Student: A tryptophan near the end of the target's chain stands out at a site otherwise rich in serines. The target is a DUF1707 domain-containing protein, and the binder is a helical minibinder of 63 residues.

Target: MSLEQPPPARRASDNDRERAASLVQEAHGDGRLDFQELDERLTQVYAAKTEVELRAATADLVPAEPAGAAEAVIRVKHSSQVRQGAWRVPERVVALAEHSSVKLDFTDALVRRPEVRVDASLKHSSITIVVPAGWVVNLDEVDLVGSSSANKTGAGAPDGVRLVVSGQAKYSSVVVRHPRKRRWWWPWYSK

Starting binder: DYEEVKEEVEKRFEELMAQGGSKEDLVNLFSEIMEDLEDNGYDPATVQAAVDIFYNFIQKADQ

The two are predicted to dock like this:
Amino acid sequence: MSLEQPPPARRASDNDRERAASLVQEAHGDGRLDFQELDERLTQVYAAKTEVELRAATADLVPAEPAGAAEAVIRVKHSSQVRQGAWRVPERVVALAEHSSVKLDFTDALVRRPEVRVDASLKHSSITIVVPAGWVVNLDEVDLVGSSSANKTGAGAPDGVRLVVSGQAKYSSVVVRHPRKRRWWWPWYSK
Amino acid sequence: DYEEVKEEVEKRFEELMAQGGSKEDLVNLFSEIMEDLEDNGYDPATVQAAVDIFYNFIQKADQ
């Protein structure tokens, strides 16, 4: 039975614990947890050493009705940024990119509102937004100057989350798509 | 590896320019390259190299 040791899980930061504690407290405030459950969950959160342990303590509490920040700002210059996994999505995400790439992957994201806004200000940059099936995507509010935009998503569901992208793109690429299957056929890599 | 991707990206842009590609063609190629690199998990430095290469070519086409 010696083959059951998993790879080490990523260790939880103090910020990770604070975020998890907030989820638990929100669930108590809106009635999903009573006092005993709140105490038990907070104890689990503060004892957790890894992200996996934190996720286990909060997995059934998502989405809580949020009281989080109204916006998140991503400022990148000559850099690349990726947001993915179970990240908490505020009402608005602002992406300011120059000579950069930004990827916002909502596949496993913690989305608590029926609408997510992404305000993009792009110069010689790329933004890729990945959304689950059923989301309703609107790219009509992006001003394009020497740029391209593509909505590669399928039909939205009547009660799907609305993604509204706005802002300005100059010599930039804006793409919204669904998660893809693994891609192993990069042309020169396969040789 | 980083150098191989960088060289291939440069080659693709050079070929597009040699074929008379427009700024719109460059942006479309850039978009394809970005999706491929990000989907295949290349590190940020490699992704940034593709952005830098795109910038150099778009500047040429802008003139």

How do they meet?

Tutor: That tryptophan is the target's Trp188, which lies against Glu8 of binder helix 1. Helix 2 crosses the target's serine-rich strands and reaches its Arg177 and Arg180, while helix 3 meets its loop histidines and Tyr171. All the structures and effects we discuss are computed predictions about the interface, not measurements.

Student: What does alanine in place of the binder's Asn40 do?

Tutor: Predicted binding is about the same. Asn40, on helix 2, rests against the target's Arg183, whereas alanine only grazes Arg183 and Trp186. That contact seems dispensable, and the starting design remains the parent.

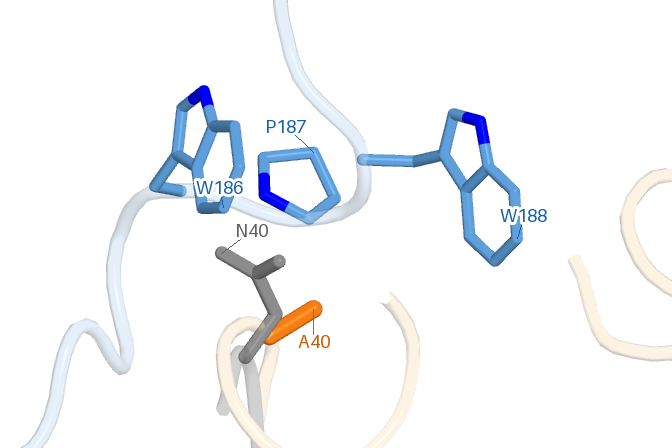
Alanine in place of Asn40 near target Trp186 and Trp188, with the old binder overlaid on the new pose; the old side chain is gray, the new one orange and target residues blue. Each close-up shows one of several predicted models, with close polar atoms joined by dashes; the text goes by what most predictions agree on, which may be fewer bonds.

Student: And glutamine in place of Glu35?

Tutor: The modelled interaction gets stronger. This helix 2 glutamate forms salt bridges with the target's Lys152 and Arg180. Glutamine instead hydrogen-bonds to target Thr128 and Arg177 and lies against Val175. A neutral amide can both donate and accept hydrogen bonds, which may suit this strand surface better. This variant becomes the parent.

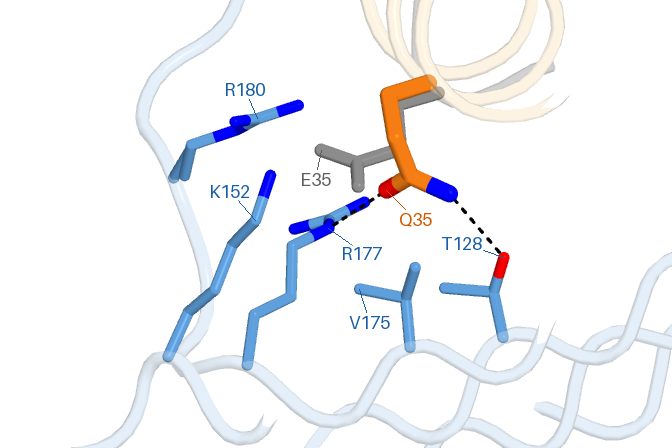
Glutamine in place of Glu35, with target Thr128, Lys152, Val175, Arg177 and Arg180.

Student: What about serine in place of Asp43?

Tutor: Predicted binding hardly changes, so the parent stays. Neither side chain at this loop position makes lasting contact with the target.

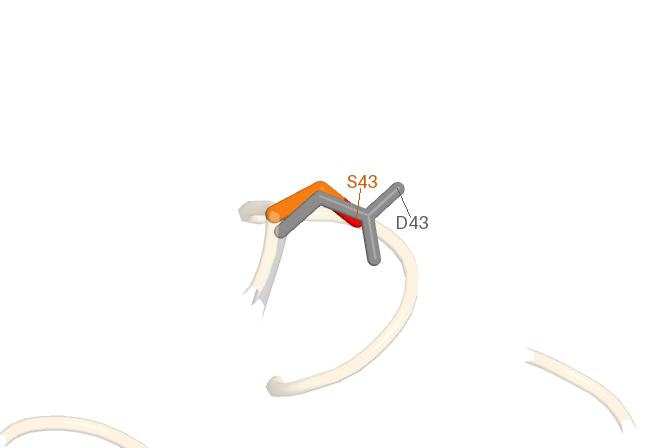
Serine in place of Asp43, with no target residue near enough to show.

Student: Suppose a trial combines glutamate in place of Asp36, alanine in place of Asn40 and proline in place of Asp62.

Tutor: Together they are predicted to improve binding, and all three are kept. On helix 2, position 36 loosens its contact with the target's Trp186, and position 40 stays marginal. Loop position 62 has no steady partner either way. The binder's Gln48 gains a hydrogen bond to the backbone of target Ser80, but the contacts don't clearly explain the gain or single out a mutation.

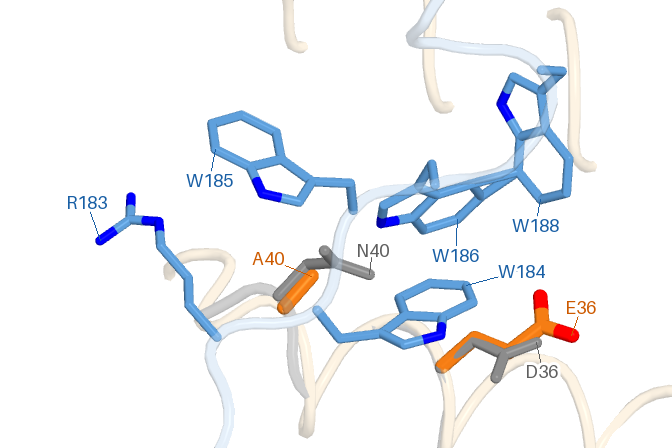
Glutamate in place of Asp36 and alanine in place of Asn40, near target Arg183, Trp186 and Trp188.

Student: How does phenylalanine in place of Ile58 fare?

Tutor: The modelled interaction is about as strong as before. Ile58, on helix 3, touches the target's Tyr171, and the ring also reaches its His124. However, the binder's Lys23 loses contact with Tyr171, so gains and losses may cancel. The parent keeps isoleucine.

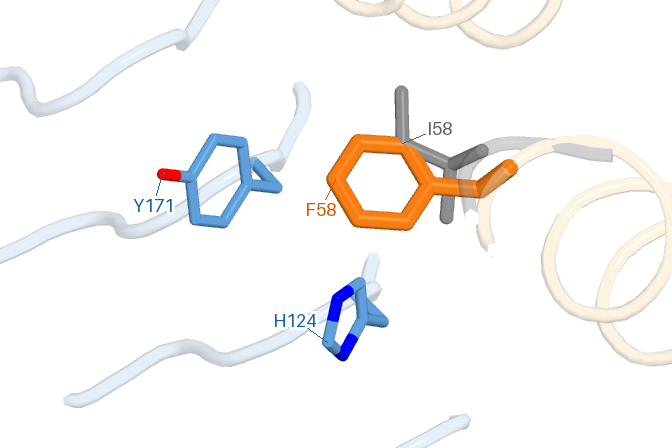
Phenylalanine in place of Ile58, beside target His124 and Tyr171.

Student: And glutamate in place of Tyr42?

Tutor: It makes little difference to predicted binding and isn't kept. The loop tyrosine leans on the target's Trp186, while glutamate only brushes it, suggesting that this aromatic contact contributes little.

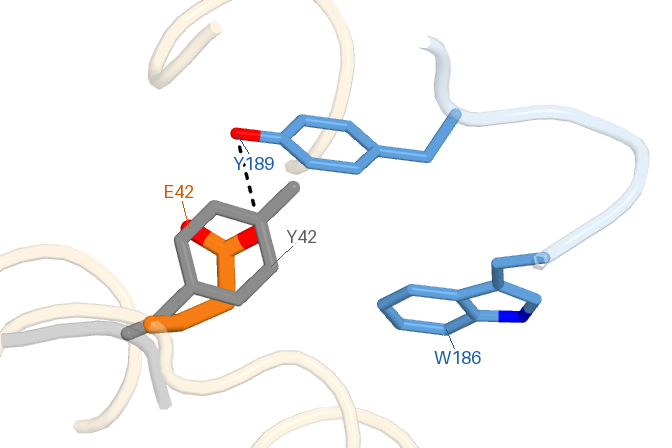
Glutamate in place of Tyr42, near target Trp186 and Tyr189.

Student: What of leucine in place of Glu36 with lysine in place of Ala40?

Tutor: The pair is predicted to weaken binding greatly. Leucine loses the glutamate's faint contacts with target Trp186 and Trp188, while lysine lies against target Trp185 and bonds to its backbone. The binder's Gln35 also loses its hydrogen bonds to target Thr128 and Arg177. That loss, or a more positive charge near the target's arginines, could be responsible.

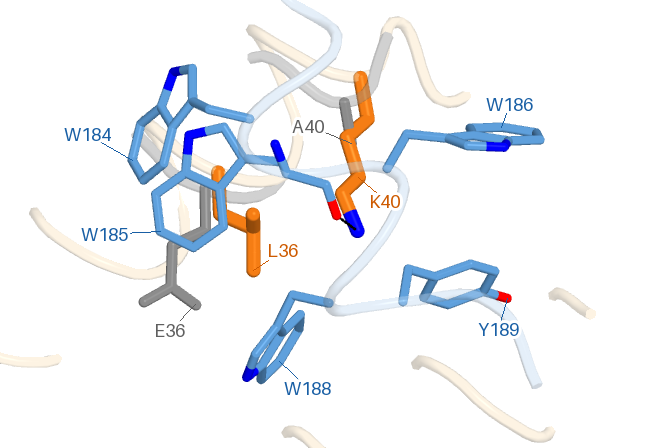
Leucine in place of Glu36 and lysine in place of Ala40, near target Trp185, Trp186 and Trp188.

Student: Then isoleucine in place of Ala40 and threonine in place of Gln48?

Tutor: This variant is predicted to bind more weakly. Gln48, on helix 3, hydrogen-bonds to the target's backbone at Ser79, Ser80 and His99, and to the Ser80 side chain. Threonine is probably too short for that, and only skims target His78 and Ser79. Isoleucine adds packing against target Arg183 and Trp186, evidently without compensating.

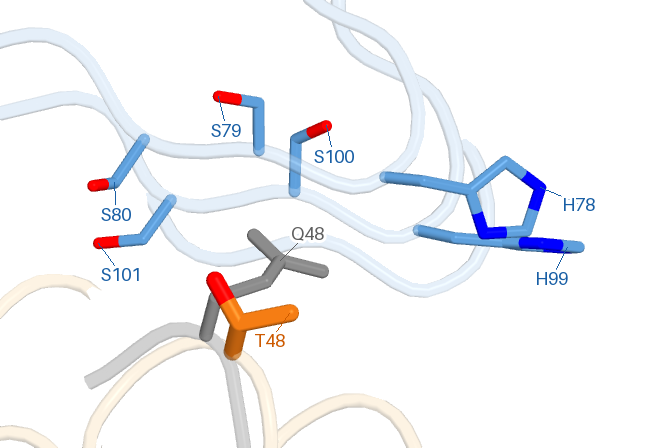
Threonine in place of Gln48, with target His78, Ser79, Ser80 and His99.

Student: What happens with glutamine in place of Glu24 and valine in place of Ile53?

Tutor: They are predicted to strengthen binding, and both enter the parent. Glu24, on helix 2, has no steady partner, but glutamine hydrogen-bonds to the backbone of the target's Ser147. Position 53, on helix 3, stays off the interface. The new bond is a plausible cause, though neither mutation is tested alone.

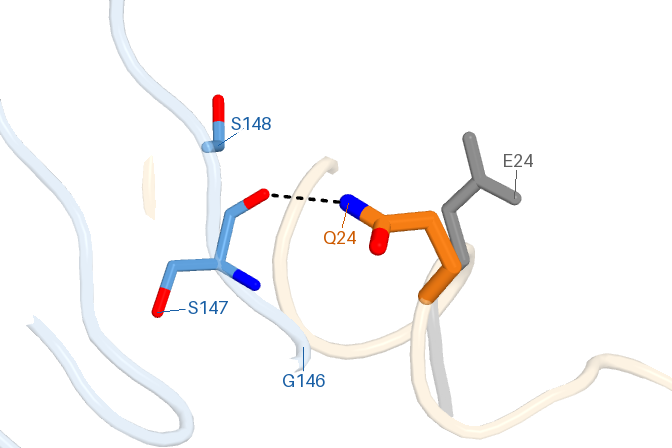
Glutamine in place of Glu24, beside target Gly146, Ser147 and Ser148.

Student: And phenylalanine in place of Lys23 with lysine in place of Gln48?

Tutor: The modelled interaction gets much weaker. On helix 2, phenylalanine keeps the contact with target Tyr171 and adds Gly146. Lysine at 48 lies along the target's His78, Ser79, Ser100 and Ser101 but makes none of glutamine's hydrogen bonds. Length alone may be insufficient there, although either mutation could contribute.

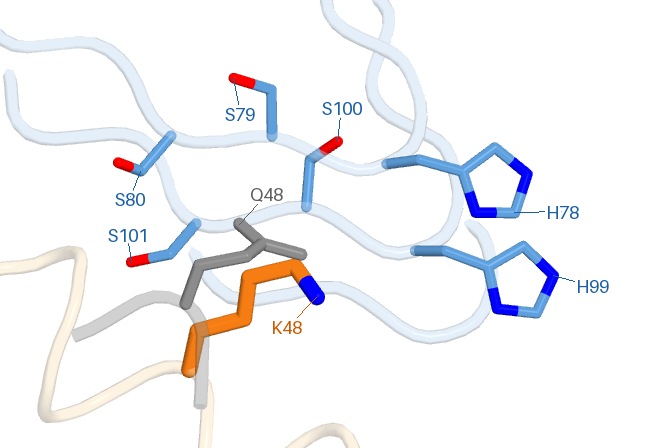
Lysine in place of Gln48, with target His78, Ser79, Ser100 and Ser101.

Student: What about glutamine in place of Asp39?

Tutor: That is predicted to impair binding severely. Asp39, on helix 2, forms a salt bridge with the target's Arg180. Glutamine still touches Arg180, keeps the backbone bond to target Arg183 and adds a bond to the backbone of Lys181, but it has no charge. As this mutation comes alone, it points to the salt bridge as important.

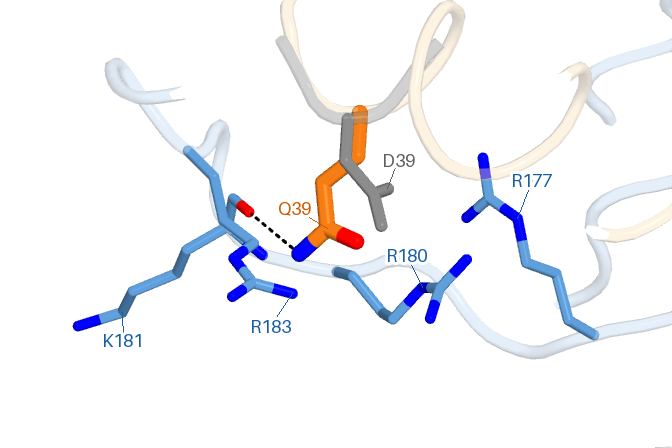
Glutamine in place of Asp39, among target Arg177, Arg180, Lys181 and Arg183.

Student: Consider valine in place of Glu4, valine in place of Arg12 and tryptophan in place of Asp39.

Tutor: Weaker binding is predicted. On helix 1, the valines give up Glu4's glancing contact with target Tyr189 and Arg12's packing against Trp188. The new tryptophan rests on target Arg180 without a salt bridge, and the binder's Gln35 trades its usual hydrogen bonds for one to target Lys152. This fits a need for charge at 39, without isolating it.

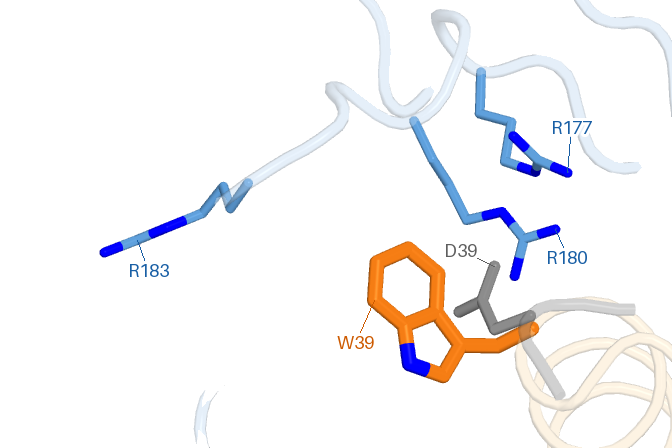
Tryptophan in place of Asp39, with target Arg177, Arg180 and Arg183.

Student: What does phenylalanine in place of Ile58 do in the current parent?

Tutor: Here it is predicted to weaken binding sharply. The ring keeps isoleucine's contact with target Tyr171 and adds Gly146, but the binder shifts, and its Gln24 and Val27 lose hold of target Ser147. The same mutation is neutral before Gln24 and Val53 arrive, so tolerance for the ring seems to depend on the surrounding sequence.

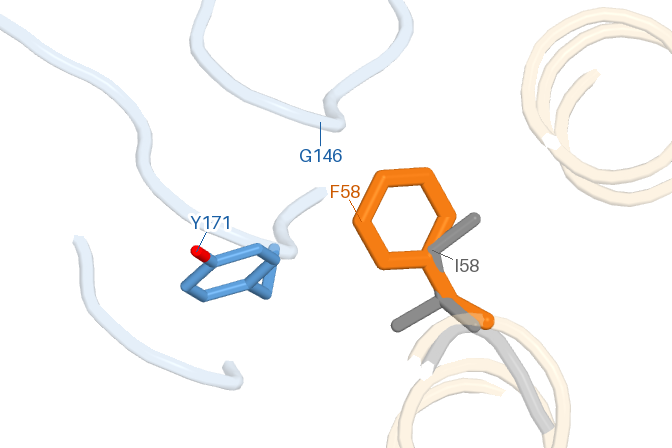
Phenylalanine in place of Ile58 near target Gly146 and Tyr171, with the old binder overlaid on the new pose.

Student: And proline in place of Val5, glutamate in place of Tyr42 and phenylalanine in place of Ile58?

Tutor: The modelled interaction gets weaker. Position 5 has no steady target contact, though proline could disturb helix 1. Glutamate again mostly lets go of target Trp186. Phenylalanine touches target His124 and Tyr171, while the binder's Lys23 and Phe54 both lose Tyr171. The ring may be crowding out its neighbours.

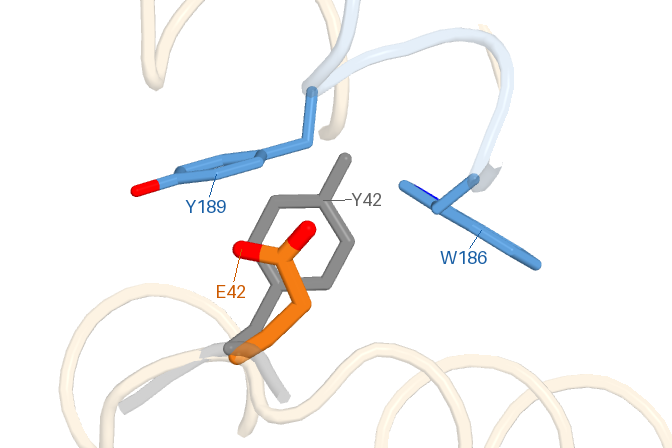
Glutamate in place of Tyr42, beside target Trp186 and Tyr189.

Student: How about glutamate in place of Ile33 and serine in place of Gln48?

Tutor: These are predicted to impair binding. Position 33, on helix 2, merely swaps a faint contact with target Trp188 for one with Tyr189. Serine at 48 scarcely reaches target Ser79 and Ser80, and glutamine's hydrogen bonds vanish, which is again a likely cost.

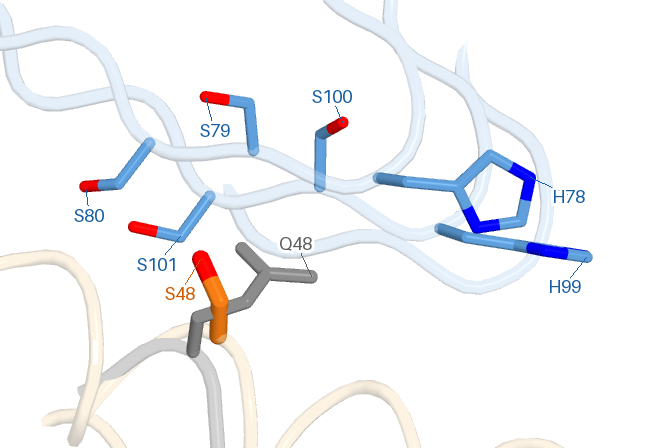
Serine in place of Gln48, with target Ser79, Ser80 and His99.

Student: What comes of threonine in place of Val27, tryptophan in place of Asp39 and tyrosine in place of Val51?

Tutor: The variant is predicted to bind far more weakly, and it cannot be placed reliably on the target, so its contacts are unknown. In the parent, Val27 sits against target Ser147, Ser148 and Tyr171, and Val51 against target His99 and Ser100. Added polarity, added bulk or the loss of Asp39's charge could each matter.

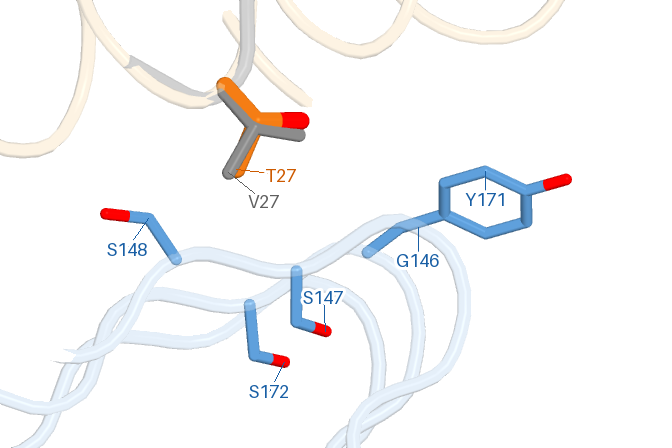
Threonine in place of Val27 near target Ser147, Ser148 and Tyr171, with the variant overlaid on the parent's pose.

Student: And arginine in place of Glu8, isoleucine in place of Arg12 and glutamine in place of Lys23?

Tutor: This set is predicted to weaken binding. Arginine at 8 keeps the contact with target Trp188 and bonds to its backbone, but isoleucine at 12 nearly loses that tryptophan, and glutamine at 23 nearly loses target Tyr171. The long side chains of Arg12 and Lys23 may cover those rings better.

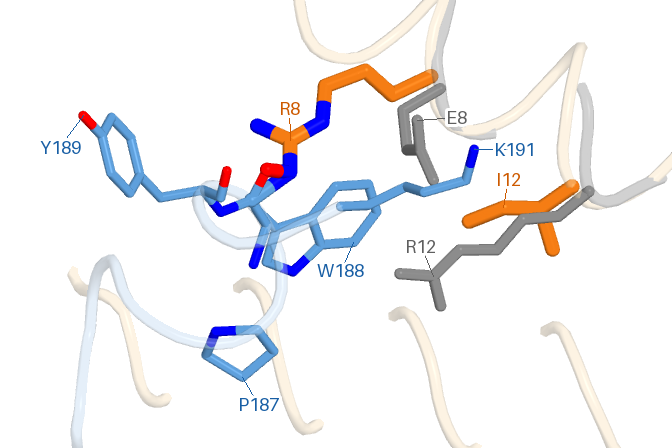
Arginine in place of Glu8 and isoleucine in place of Arg12, around target Trp188 and Tyr189.

Student: What about glutamine in place of Glu8, glutamate in place of Val9 and arginine in place of Glu38?

Tutor: The modelled interaction gets far weaker, with no trustworthy arrangement to inspect. In the parent, Glu8 and Val9 lie against target Trp188, while Glu38 on helix 2 hydrogen-bonds to target Thr128 and forms a salt bridge with Arg177. Reversing that charge, or putting a charge at 9, could plausibly disrupt the fit.

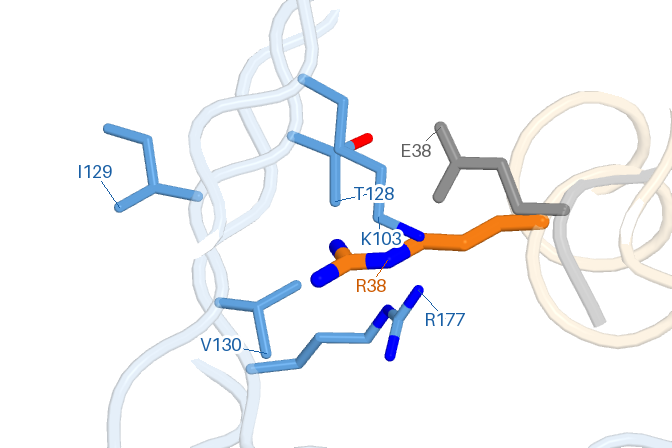
Arginine in place of Glu38 near target Lys103, Thr128 and Arg177, with the variant overlaid on the parent's pose.

Student: Which design is best overall?

Tutor: It is the parent carrying Gln24, Gln35, Glu36, Ala40, Val53 and Pro62, which is predicted to bind far more tightly than the start.

Final binder: DYEEVKEEVEKRFEELMAQGGSKQDLVNLFSEIMQELEDAGYDPATVQAAVDVFYNFIQKAPQ

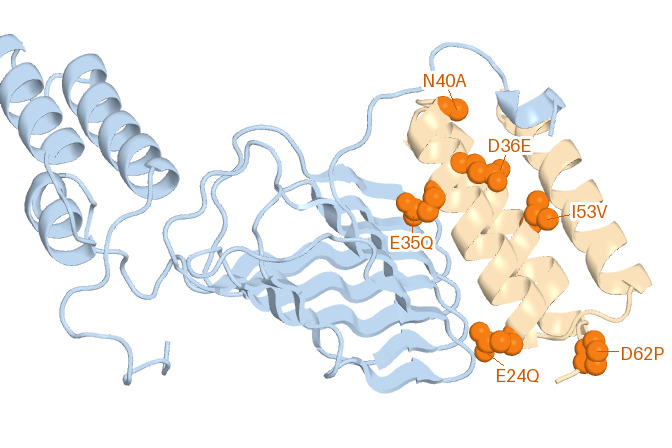
The final complex, with the target pale blue, the binder pale orange and side chains that differ from the start as orange spheres.

Student: So what does this target want from a binder?

Tutor: On helix 2, the predictions favor neutral glutamine at 35, facing target Thr128 and Arg177, but negatively charged aspartate at 39, facing target Arg180. Single mutations support both.

Combined mutations give less certain support for glutamate at 38 beside target Arg177, and for glutamines at 24 and 48 that reach the target's backbone. They also suggest keeping compact valines at 27 and 51, Val9 and Arg12 against target Trp188, and Lys23 against target Tyr171, where Ile58 also sits.

The predictions argue against removing the negative charge at 39 and, more tentatively, against reversing it at 38 or putting a short or positive side chain at 48. They also disfavor phenylalanine at 58, which touches more of the target than isoleucine yet is neutral at best.